Side-chain replacements in a minibinder against a DUF5329 protein

The target was a DUF5329 domain-containing protein from Pseudomonadota: MTVTRFIAALGMSMSMLMLKPLHLQGADSTEHEVRLLIDAIAASRCNFNRNGRQHTAEEAAAHLELKYARAGRHIDSADEFITQLASSSSFTGRPYLMSCEGDTLPAGEWMIDALEQIRAHTQSLDQSTVSG

The starting binder was an 85-residue miniprotein: MKRYVRLNVKIYLVDENGDRLEVADRDFISEDEALIELIKDDIPDVDFDYIFKEILESIKGVDPSKYVGIVIEVDEEEEEVDEDE

The two are predicted to dock like this:
């Protein structure tokens, strides 16, 4: 029999997470941006495909919340949250997909765009606070 | 003394008689149990019917029509490594 064992690069992903030093620099800002990002996902009304299984926006948000709760101490920015945890399965390495009104795209691309909007809004609030 | 968690995942095809054929054997190892929990959380999130069909299409040297299902076995173990041994 010529069954080939499937050995995934998941160990590499975990090793990359373990290589980053834990630090608190930007921790409030990172946690805040990640929370806003997860809220945006919950409000998106998009469907999510993870490992071939479809999920609602609320289920996807809950899943990403769990990932952040487990591994957030290894994450130095919301950008790293997207690239290291939120864009792909920790088990299979397969990219998550979002389907919004019939359009399907990698969830990571959607989240990068959402983060840019979050940061633009945060910058606007900071300008208002300083002016006030 | 160093502690780590090992998660082993084995995937089997199952025939109509209940006999199993191992088709995957994966180890996930980390000093941080939380990273192992990430992987464990994603295992039941897999569409097993989709994975079963994908494996059937890829295996060689066997008759894929003999298989009726899939089994995923998960084994988690904490291990310690002595530094002076």
């Amino acid at each position: 029999m010529t069954v080939t064992r499937f050995i995934a690069a998941l160990g590499m992903s975990m090793s990359m997470l373990m290589l980053k030093p834990l630090h608190l620099q930007g921790a409030d800002s990172t946690e805040h941006e990640v929370r806003l990002l997860i809220d945006a996902i919950a409000a998106s009304r998009c469907n999510f495909n993870r490992n071939g299984r479809q999920h609602t926006a609320e289920e996807a948000a809950a899943h990403l919340e769990l990932k952040y709760a487990r591994a957030g101490r290894h994450i130095d920015s919301a950008d790293e949250f997207i690239t290291q945890l939120a864009s792909s399965s920790s088990f299979t390495g397969r990219p998550y997909l979002m389907s919004c009104e019939g359009d399907t795209l990698p969830a990571g691309e959607w989240m990068i765009d959402a983060l840019e909007q979050i940061r633009a809004h945060t910058q606007s609030l900071d300008q208002s606070t300083v002016s006030g | 003394m160093k502690r780590y968690v090992r998660l082993n995942v084995k995937i089997y095809l199952v025939d109509e008689n209940g006999d199993r054929l191992e088709v995957a054997d994966r180890d996930f190892i980390s000093e941080d149990e939380a990273l192992i929990e990430l992987i464990k959380d994603d295992i039941p999130d897999v569409d097993f019917d989709y994975i079963f069909k994908e494996i059937l299409e890829s295996i060689k040297g066997v008759d894929p029509s003999k298989y009726v299902g899939i089994v995923i076995e998960v084994d988690e173990e904490e291990e310690e490594v002595d530094e002076d041994e």

The site combined a helical surface of the target (H63, L66, K67, R70, A71, R73, H74), a stretch of strand and loop (R50 to H55), and loop residues S89, S90, F91, R94 and Y96. The binder's first helix lay across it, presenting acidic side chains to the many basic ones, while binder V9, F28, I39, I43 and V46 gathered around target F91. All structures and effects on binding described here were computed, and none was measured. Each step was compared with the parent, meaning the best design up to that point.

The first step, D27E, was predicted to be harmless. This position in the binder's second strand had no lasting contact with the target as either aspartate or glutamate, so the longer side chain preserved the charge without finding a partner. Elsewhere, the hydrogen bond from binder D42 to target Y96 disappeared. The parent was retained.

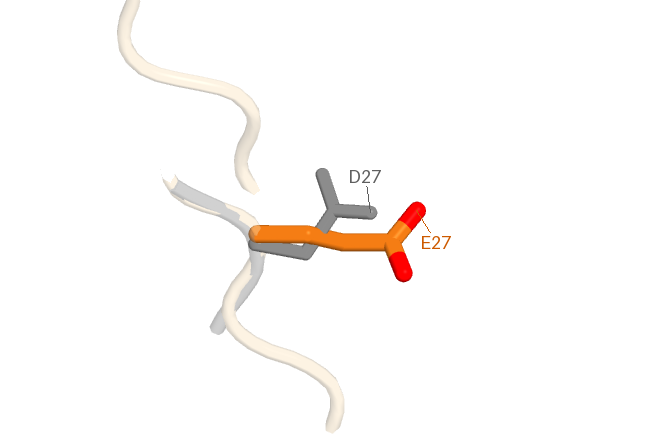
D27E, with the old binder overlaid on the new pose and no target residue near enough to draw; close-ups show the old side chain in gray, the new one in orange and target residues in blue. In every panel, a dashed line is a polar contact in that particular model; the text counts only contacts that most of the models share.

G61L left the prediction essentially unchanged. Neither glycine nor leucine engaged the target from this binder loop. The binder sat somewhat differently, but the added hydrophobic surface was not used at the interface, and the replacement was dropped.

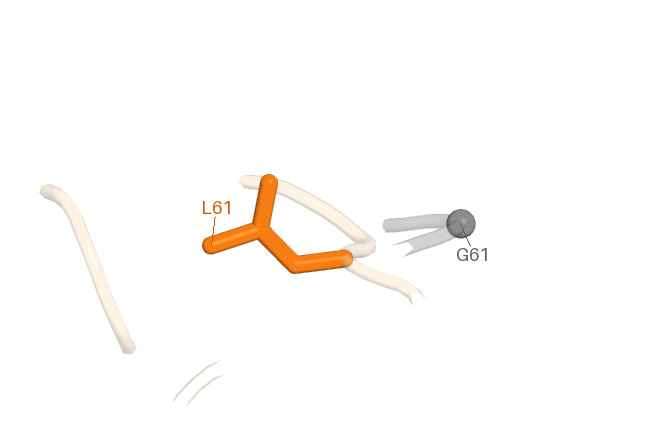
G61L, with the old binder overlaid on the new pose and no target residue in range.

L38F + D45L came out far behind in the prediction. Both positions lay in the binder's first helix. L38 had rested against target K67 and R70, whose long hydrocarbon stems can make a good seat for leucine. D45 had formed a salt bridge with target R50 and a hydrogen bond with H55, neither of which a leucine side chain can supply. The variant could not be placed reliably on the target. Crowding by phenylalanine and loss of the acid were both plausible causes, but this step did not separate them.

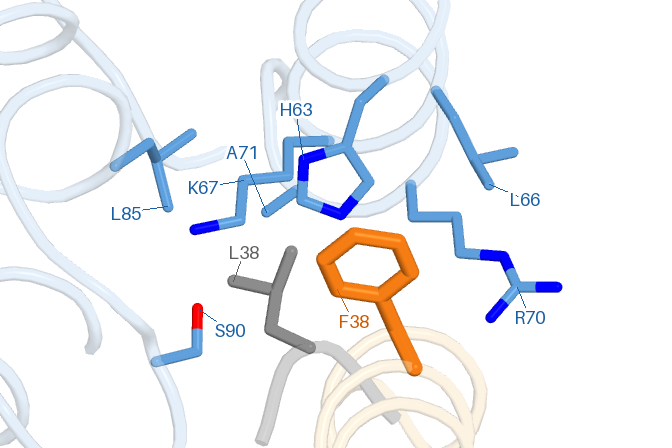
L38F among target H63, L66, K67, R70, A71, L85 and S90.

The predicted effect of L35I + V46F was negative. Binder L35, in the first helix, had leaned on target H74. V46, in the loop after that helix, had touched target N51 and F91 and made a backbone hydrogen bond to R53. No dependable binding arrangement emerged for the variant. Isoleucine branches close to the backbone and phenylalanine needs much more room than valine, so either could have spoiled the fit.

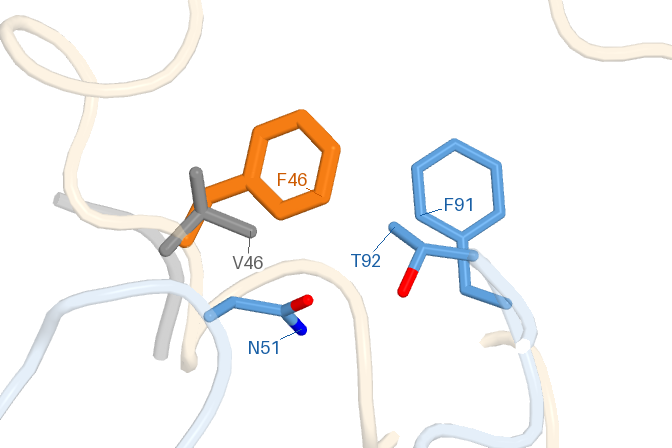
V46F beside target N51, F91 and T92.

V62I was computed to be neutral and was not kept. Like its neighbor at 61, this binder loop residue stayed clear of the target before and after the change. The binder's placement moved, but the extra carbon gained no contact.

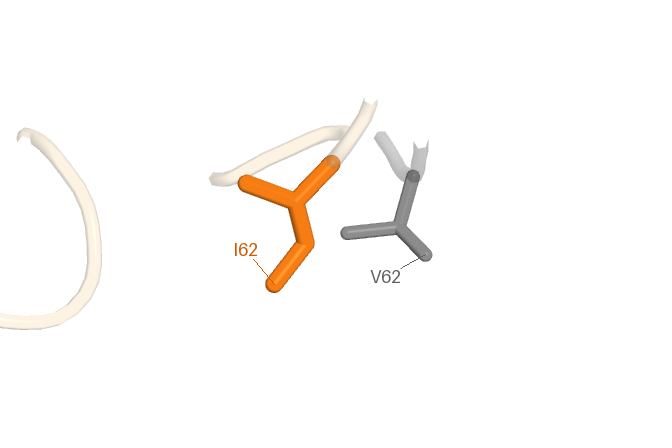
V62I, with the old binder overlaid on the new pose and no target residue close by.

With D25A, the prediction again stayed about level. Neither residue at this position in the binder's second strand held a steady contact. The adjacent binder R26 lost its hydrogen bond to the backbone of target F91, which suggested that both this bond and the charge at 25 were dispensable. The parent stayed as it was.

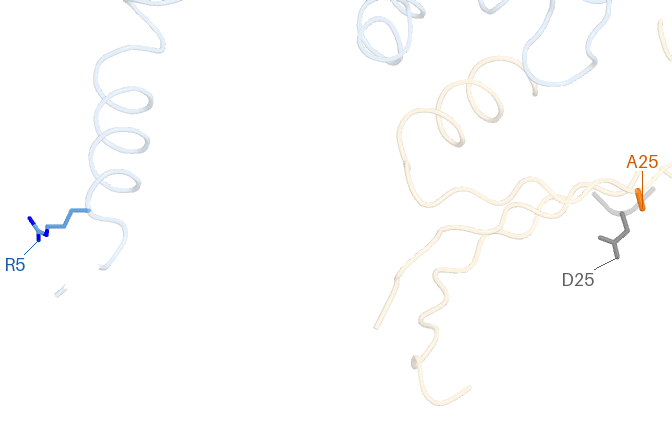
D25A near target R5.

D42E came out far ahead in the prediction. From the binder's first helix, D42 had made a salt bridge with target K67 and hydrogen bonds to H63, S89, Y96 and the backbone of S90. Glutamate kept all of these except the bond to H63, and also settled closely against S89 and S90. The binder repositioned, with its D45 gaining a salt bridge to target R53 and its R26 releasing the F91 backbone. The extra methylene probably let the carboxylate reach its polar partners from a position that better suited the rest of the helix. This variant became the parent.

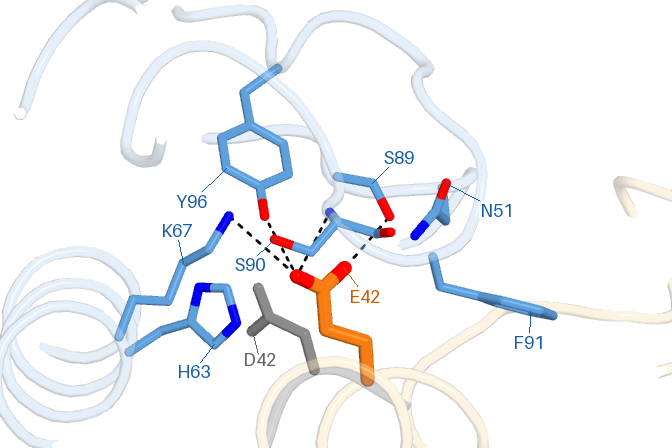
D42E surrounded by target N51, H63, K67, S89, S90, F91 and Y96.

E54I was predicted to be very harmful. E54, in the binder's second helix, had formed a salt bridge with target R94. Isoleucine cannot pair with arginine in that way, and the variant had no convincing placement on the target. Because the replacement came alone, it showed that this position mattered, most likely through its charge, although a disturbance of the helix could also have contributed.

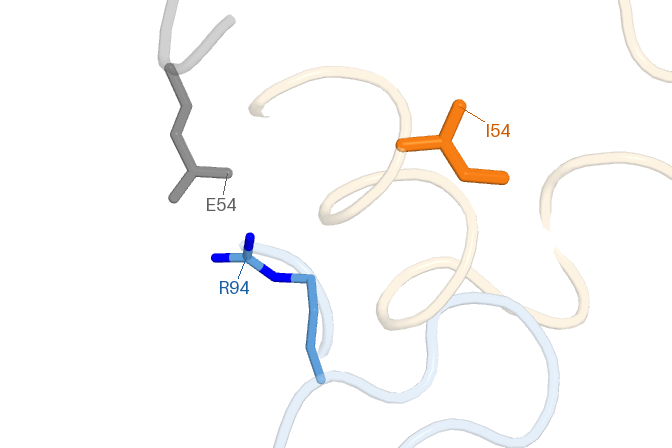
E54I and target R94, with the variant overlaid on the earlier design's pose.

I29L + A34G was computed to be unfavorable. Binder I29, in the second strand, had only grazed target T4 and R5, and leucine made no regular contact. A34, in the first helix, had brushed target R70 and R73, whereas glycine brushed only R70. Binder L35 also lost touch with target H74, and L38 with S90. Glycine tends to loosen helices, which could explain those losses, but its effect was not tested apart from I29L.

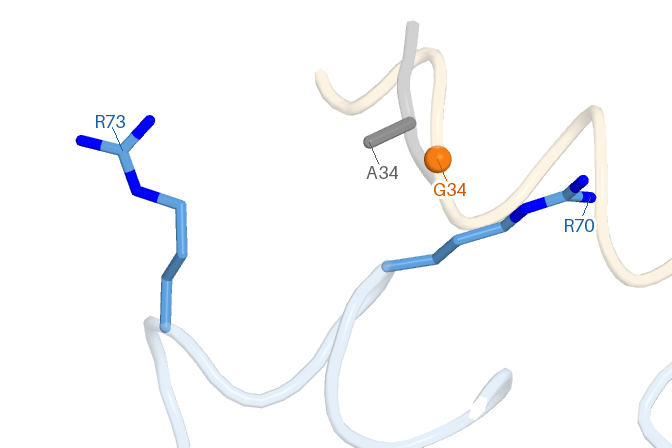
A34G next to target R70 and R73.

V46A made little predicted difference. Alanine in this binder loop kept the contact with target N51 and the backbone hydrogen bond to R53, but no longer reached F91. Binder V9 and F28 also came away from F91, and L38 from S90. Meanwhile, binder E42, Y50 and E54 made new close contacts with target H63, N51 and R94, respectively. The gains may have offset the losses, and valine was retained.

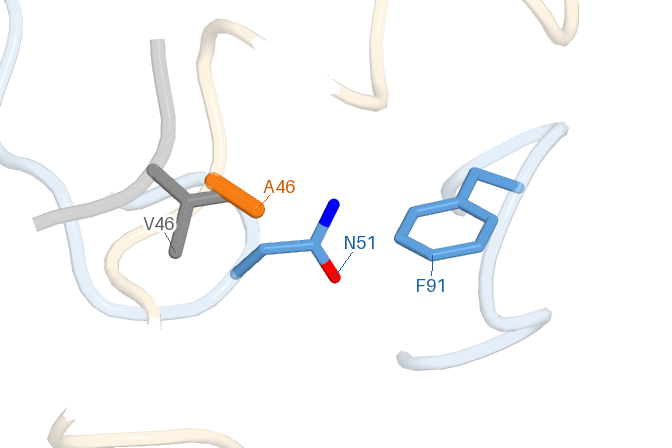
V46A beside target N51 and F91.

For D47V + V81Y, the predicted effect was strongly negative. Binder loop residue D47 had lain against target G52 and shared a backbone-to-backbone hydrogen bond with N51, and valine did neither. Position 81, in the binder's third strand, was out of contact in both forms. The binder moved, losing the contacts of L35 with target A71 and H74 and the backbone bond from D45 to R53. It gained contacts from R26 to the F91 backbone and from D49 to R53. Valine may have distorted the loop, since backbone bonds depend on the conformation a side chain permits, but an indirect effect of V81Y could not be excluded.

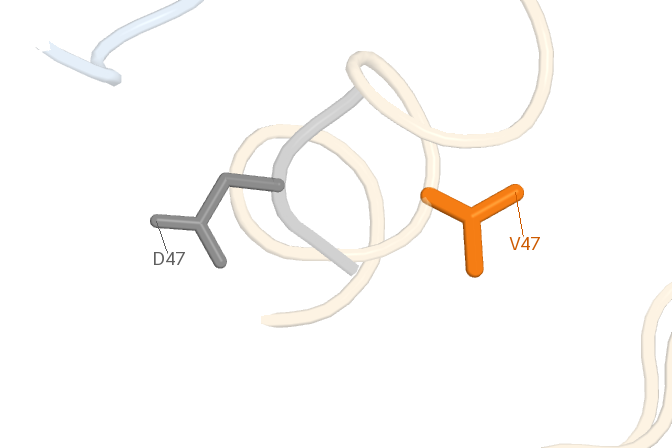
D47V, with the old binder overlaid on the new pose and no target residue within drawing distance.

V9M came out behind in the prediction. Both side chains touched target F91 from the binder's first strand, and binder R26 even gained a hydrogen bond to the backbone of target T92. The contacts did not explain the result. One possibility is that compact valine, which favors strands, supported this patch better than flexible methionine.

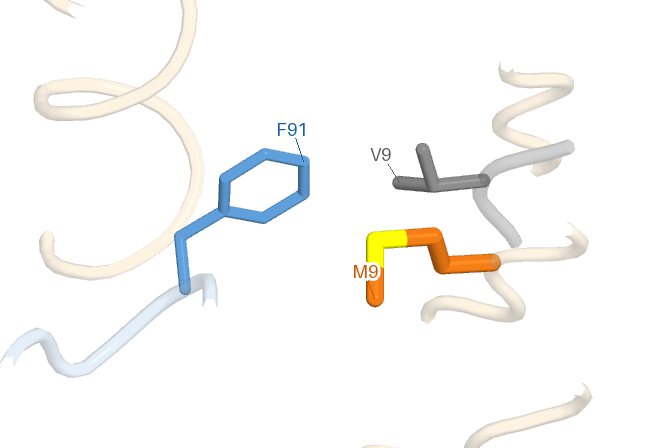
V9M against target F91.

D45Y was predicted to be harmful. In the parent, binder D45 formed salt bridges with target R50 and R53 and a hydrogen bond with H55. Tyrosine preserved only the backbone bond to R53. Binder E42 also lost its salt bridge to target K67, and both E42 and L38 drew away from S90. New contacts from binder D41 to R70 and from E42 to N51 evidently did not compensate. Together with the earlier variant containing D45L, this suggested that the arginine-rich patch called for a negative charge.

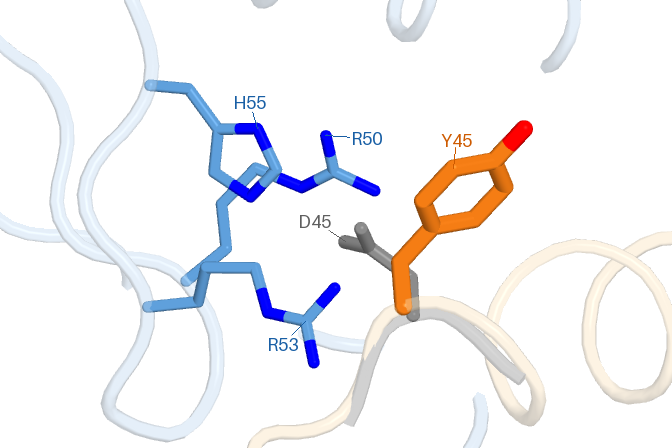
D45Y facing target R50, R53 and H55.

The double replacement A24Q + R26K was computed to be favorable. Both positions lay in the binder's second strand. Residue 24 remained out of contact, and lysine at 26 only skimmed target F91 and T92, as arginine had. Farther away, binder Y50 closed against target N51 and E54 against R94, while L38 left S90. The same changes had appeared with the neutral V46A, so they offered no clear explanation, and neither replacement could be credited individually. Both were carried into the new parent.

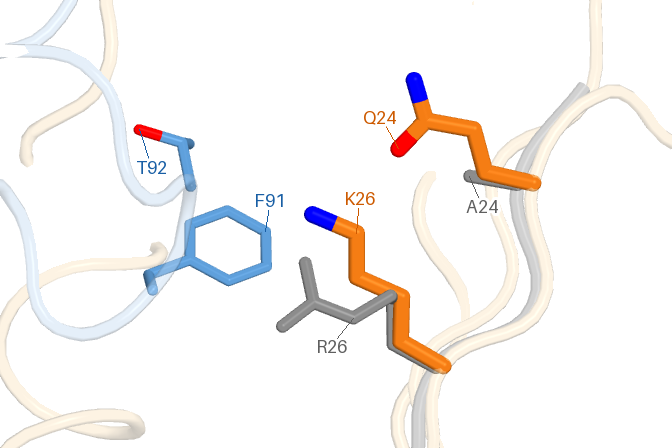
R26K and A24Q, with target F91 and T92.

L35D + E42R fell far behind in the prediction. Binder L35 had covered target A71 and H74, and E42 had been tied to K67, S89, S90 and Y96. The variant put a charge in place of the hydrophobic contact and a bulky positive group where an acid had paired with lysine. It yielded no trustworthy complex. Either change could have been damaging enough on its own.

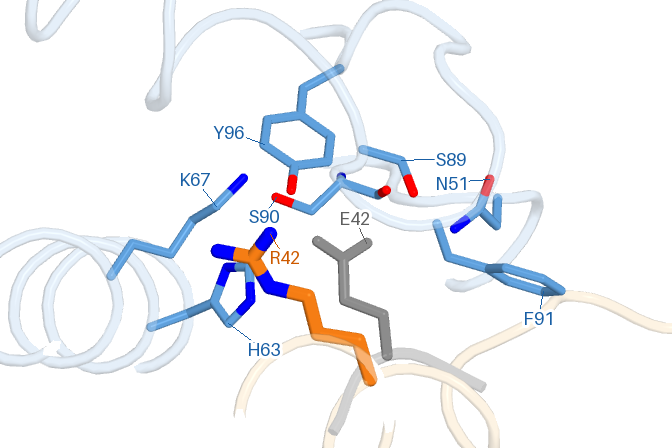
E42R with target N51, H63, K67, S89, S90, F91 and Y96, the variant overlaid on the earlier design's pose.

The prediction for D32Y + L38I was strongly unfavorable. D32, in the loop before the binder's first helix, had made a salt bridge with target R73 and a hydrogen bond with H74, while L38 had sat against K67 and R70. With the acid removed and the leucine reshaped, the binder's position on the target became uncertain.

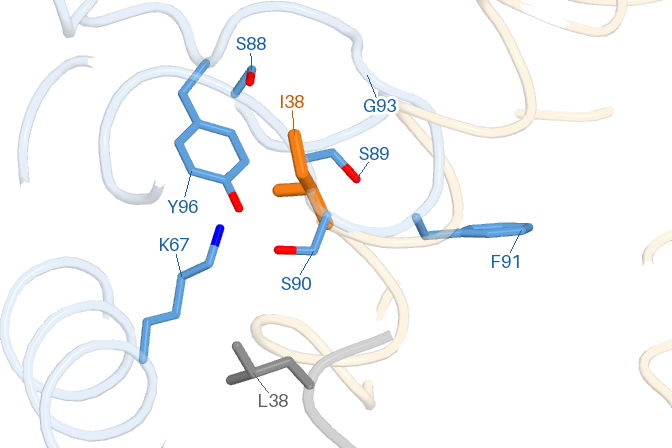
L38I with target K67, S88, S89, S90, F91, G93 and Y96, the variant overlaid on the earlier design's pose.

L38I alone was also predicted to be harmful, though less so. Isoleucine still met target K67 and R70, but binder L35 lost its contact with A71, while E42 gained a hydrogen bond to the F91 backbone. Since the variant containing L38F had also fared poorly, leucine's particular shape seemed to suit this spot. The larger penalty in the preceding step suggested that D32Y had added harm of its own.

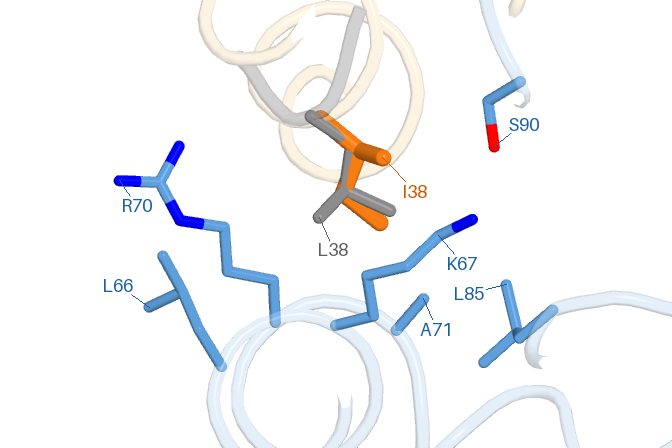
L38I among target L66, K67, R70, A71, L85 and S90.

I39V was predicted to be helpful and was adopted. Valine, one carbon smaller, kept isoleucine's contacts with target S90 and F91 from the binder's first helix, and the binder adjusted its position. The smaller side chain may have let the helix seat more comfortably against this target loop, although the unchanged partners could not confirm that.

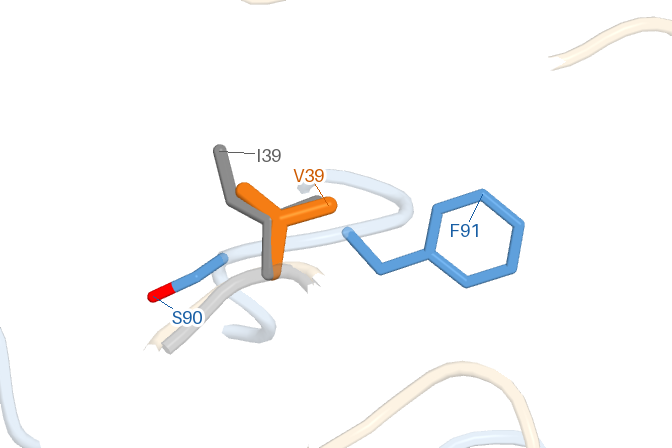
I39V against target S90 and F91.

The best design carried A24Q + R26K + I39V + D42E. It came out far ahead of the start in the prediction, with a confidently modelled interface.

Its sequence was: MKRYVRLNVKIYLVDENGDRLEVQDKDFISEDEALIELVKDEIPDVDFDYIFKEILESIKGVDPSKYVGIVIEVDEEEEEVDEDE

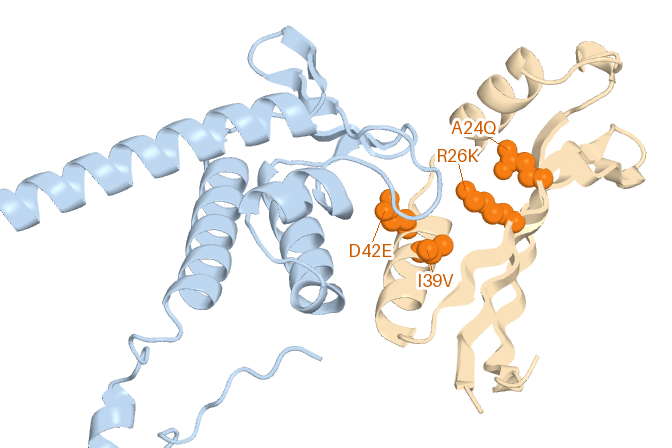
The whole final complex, with the target in pale blue, the binder in pale orange and side chains that differ from the start as orange spheres.

For this target, the predictions favored acidic binder residues aimed at its basic side chains. The clearest cases were glutamate at 42, reaching target K67, S89, S90 and Y96, aspartate at 45 for R50, R53 and H55, and glutamate at 54 for R94. Binder D32 appeared to serve a similar role at R73 and H74. D41 paired with R70 but was never varied.

Between these charges, the predictions favored hydrophobic side chains of modest size: leucine at 38 against target K67 and R70, and valine at 9 and 39 against F91, alongside the untested F28 and I43. Position 46 tolerated alanine. Binder L35 on target A71 and H74, and D47 in the loop beside N51 and G52, also looked worth preserving, though they were changed only in combinations. The changes to avoid were removing or reversing the interface acids, lengthening V9, reshaping L38 and, less certainly, putting glycine in the first helix. Single replacements outside the interface brought no predicted gain.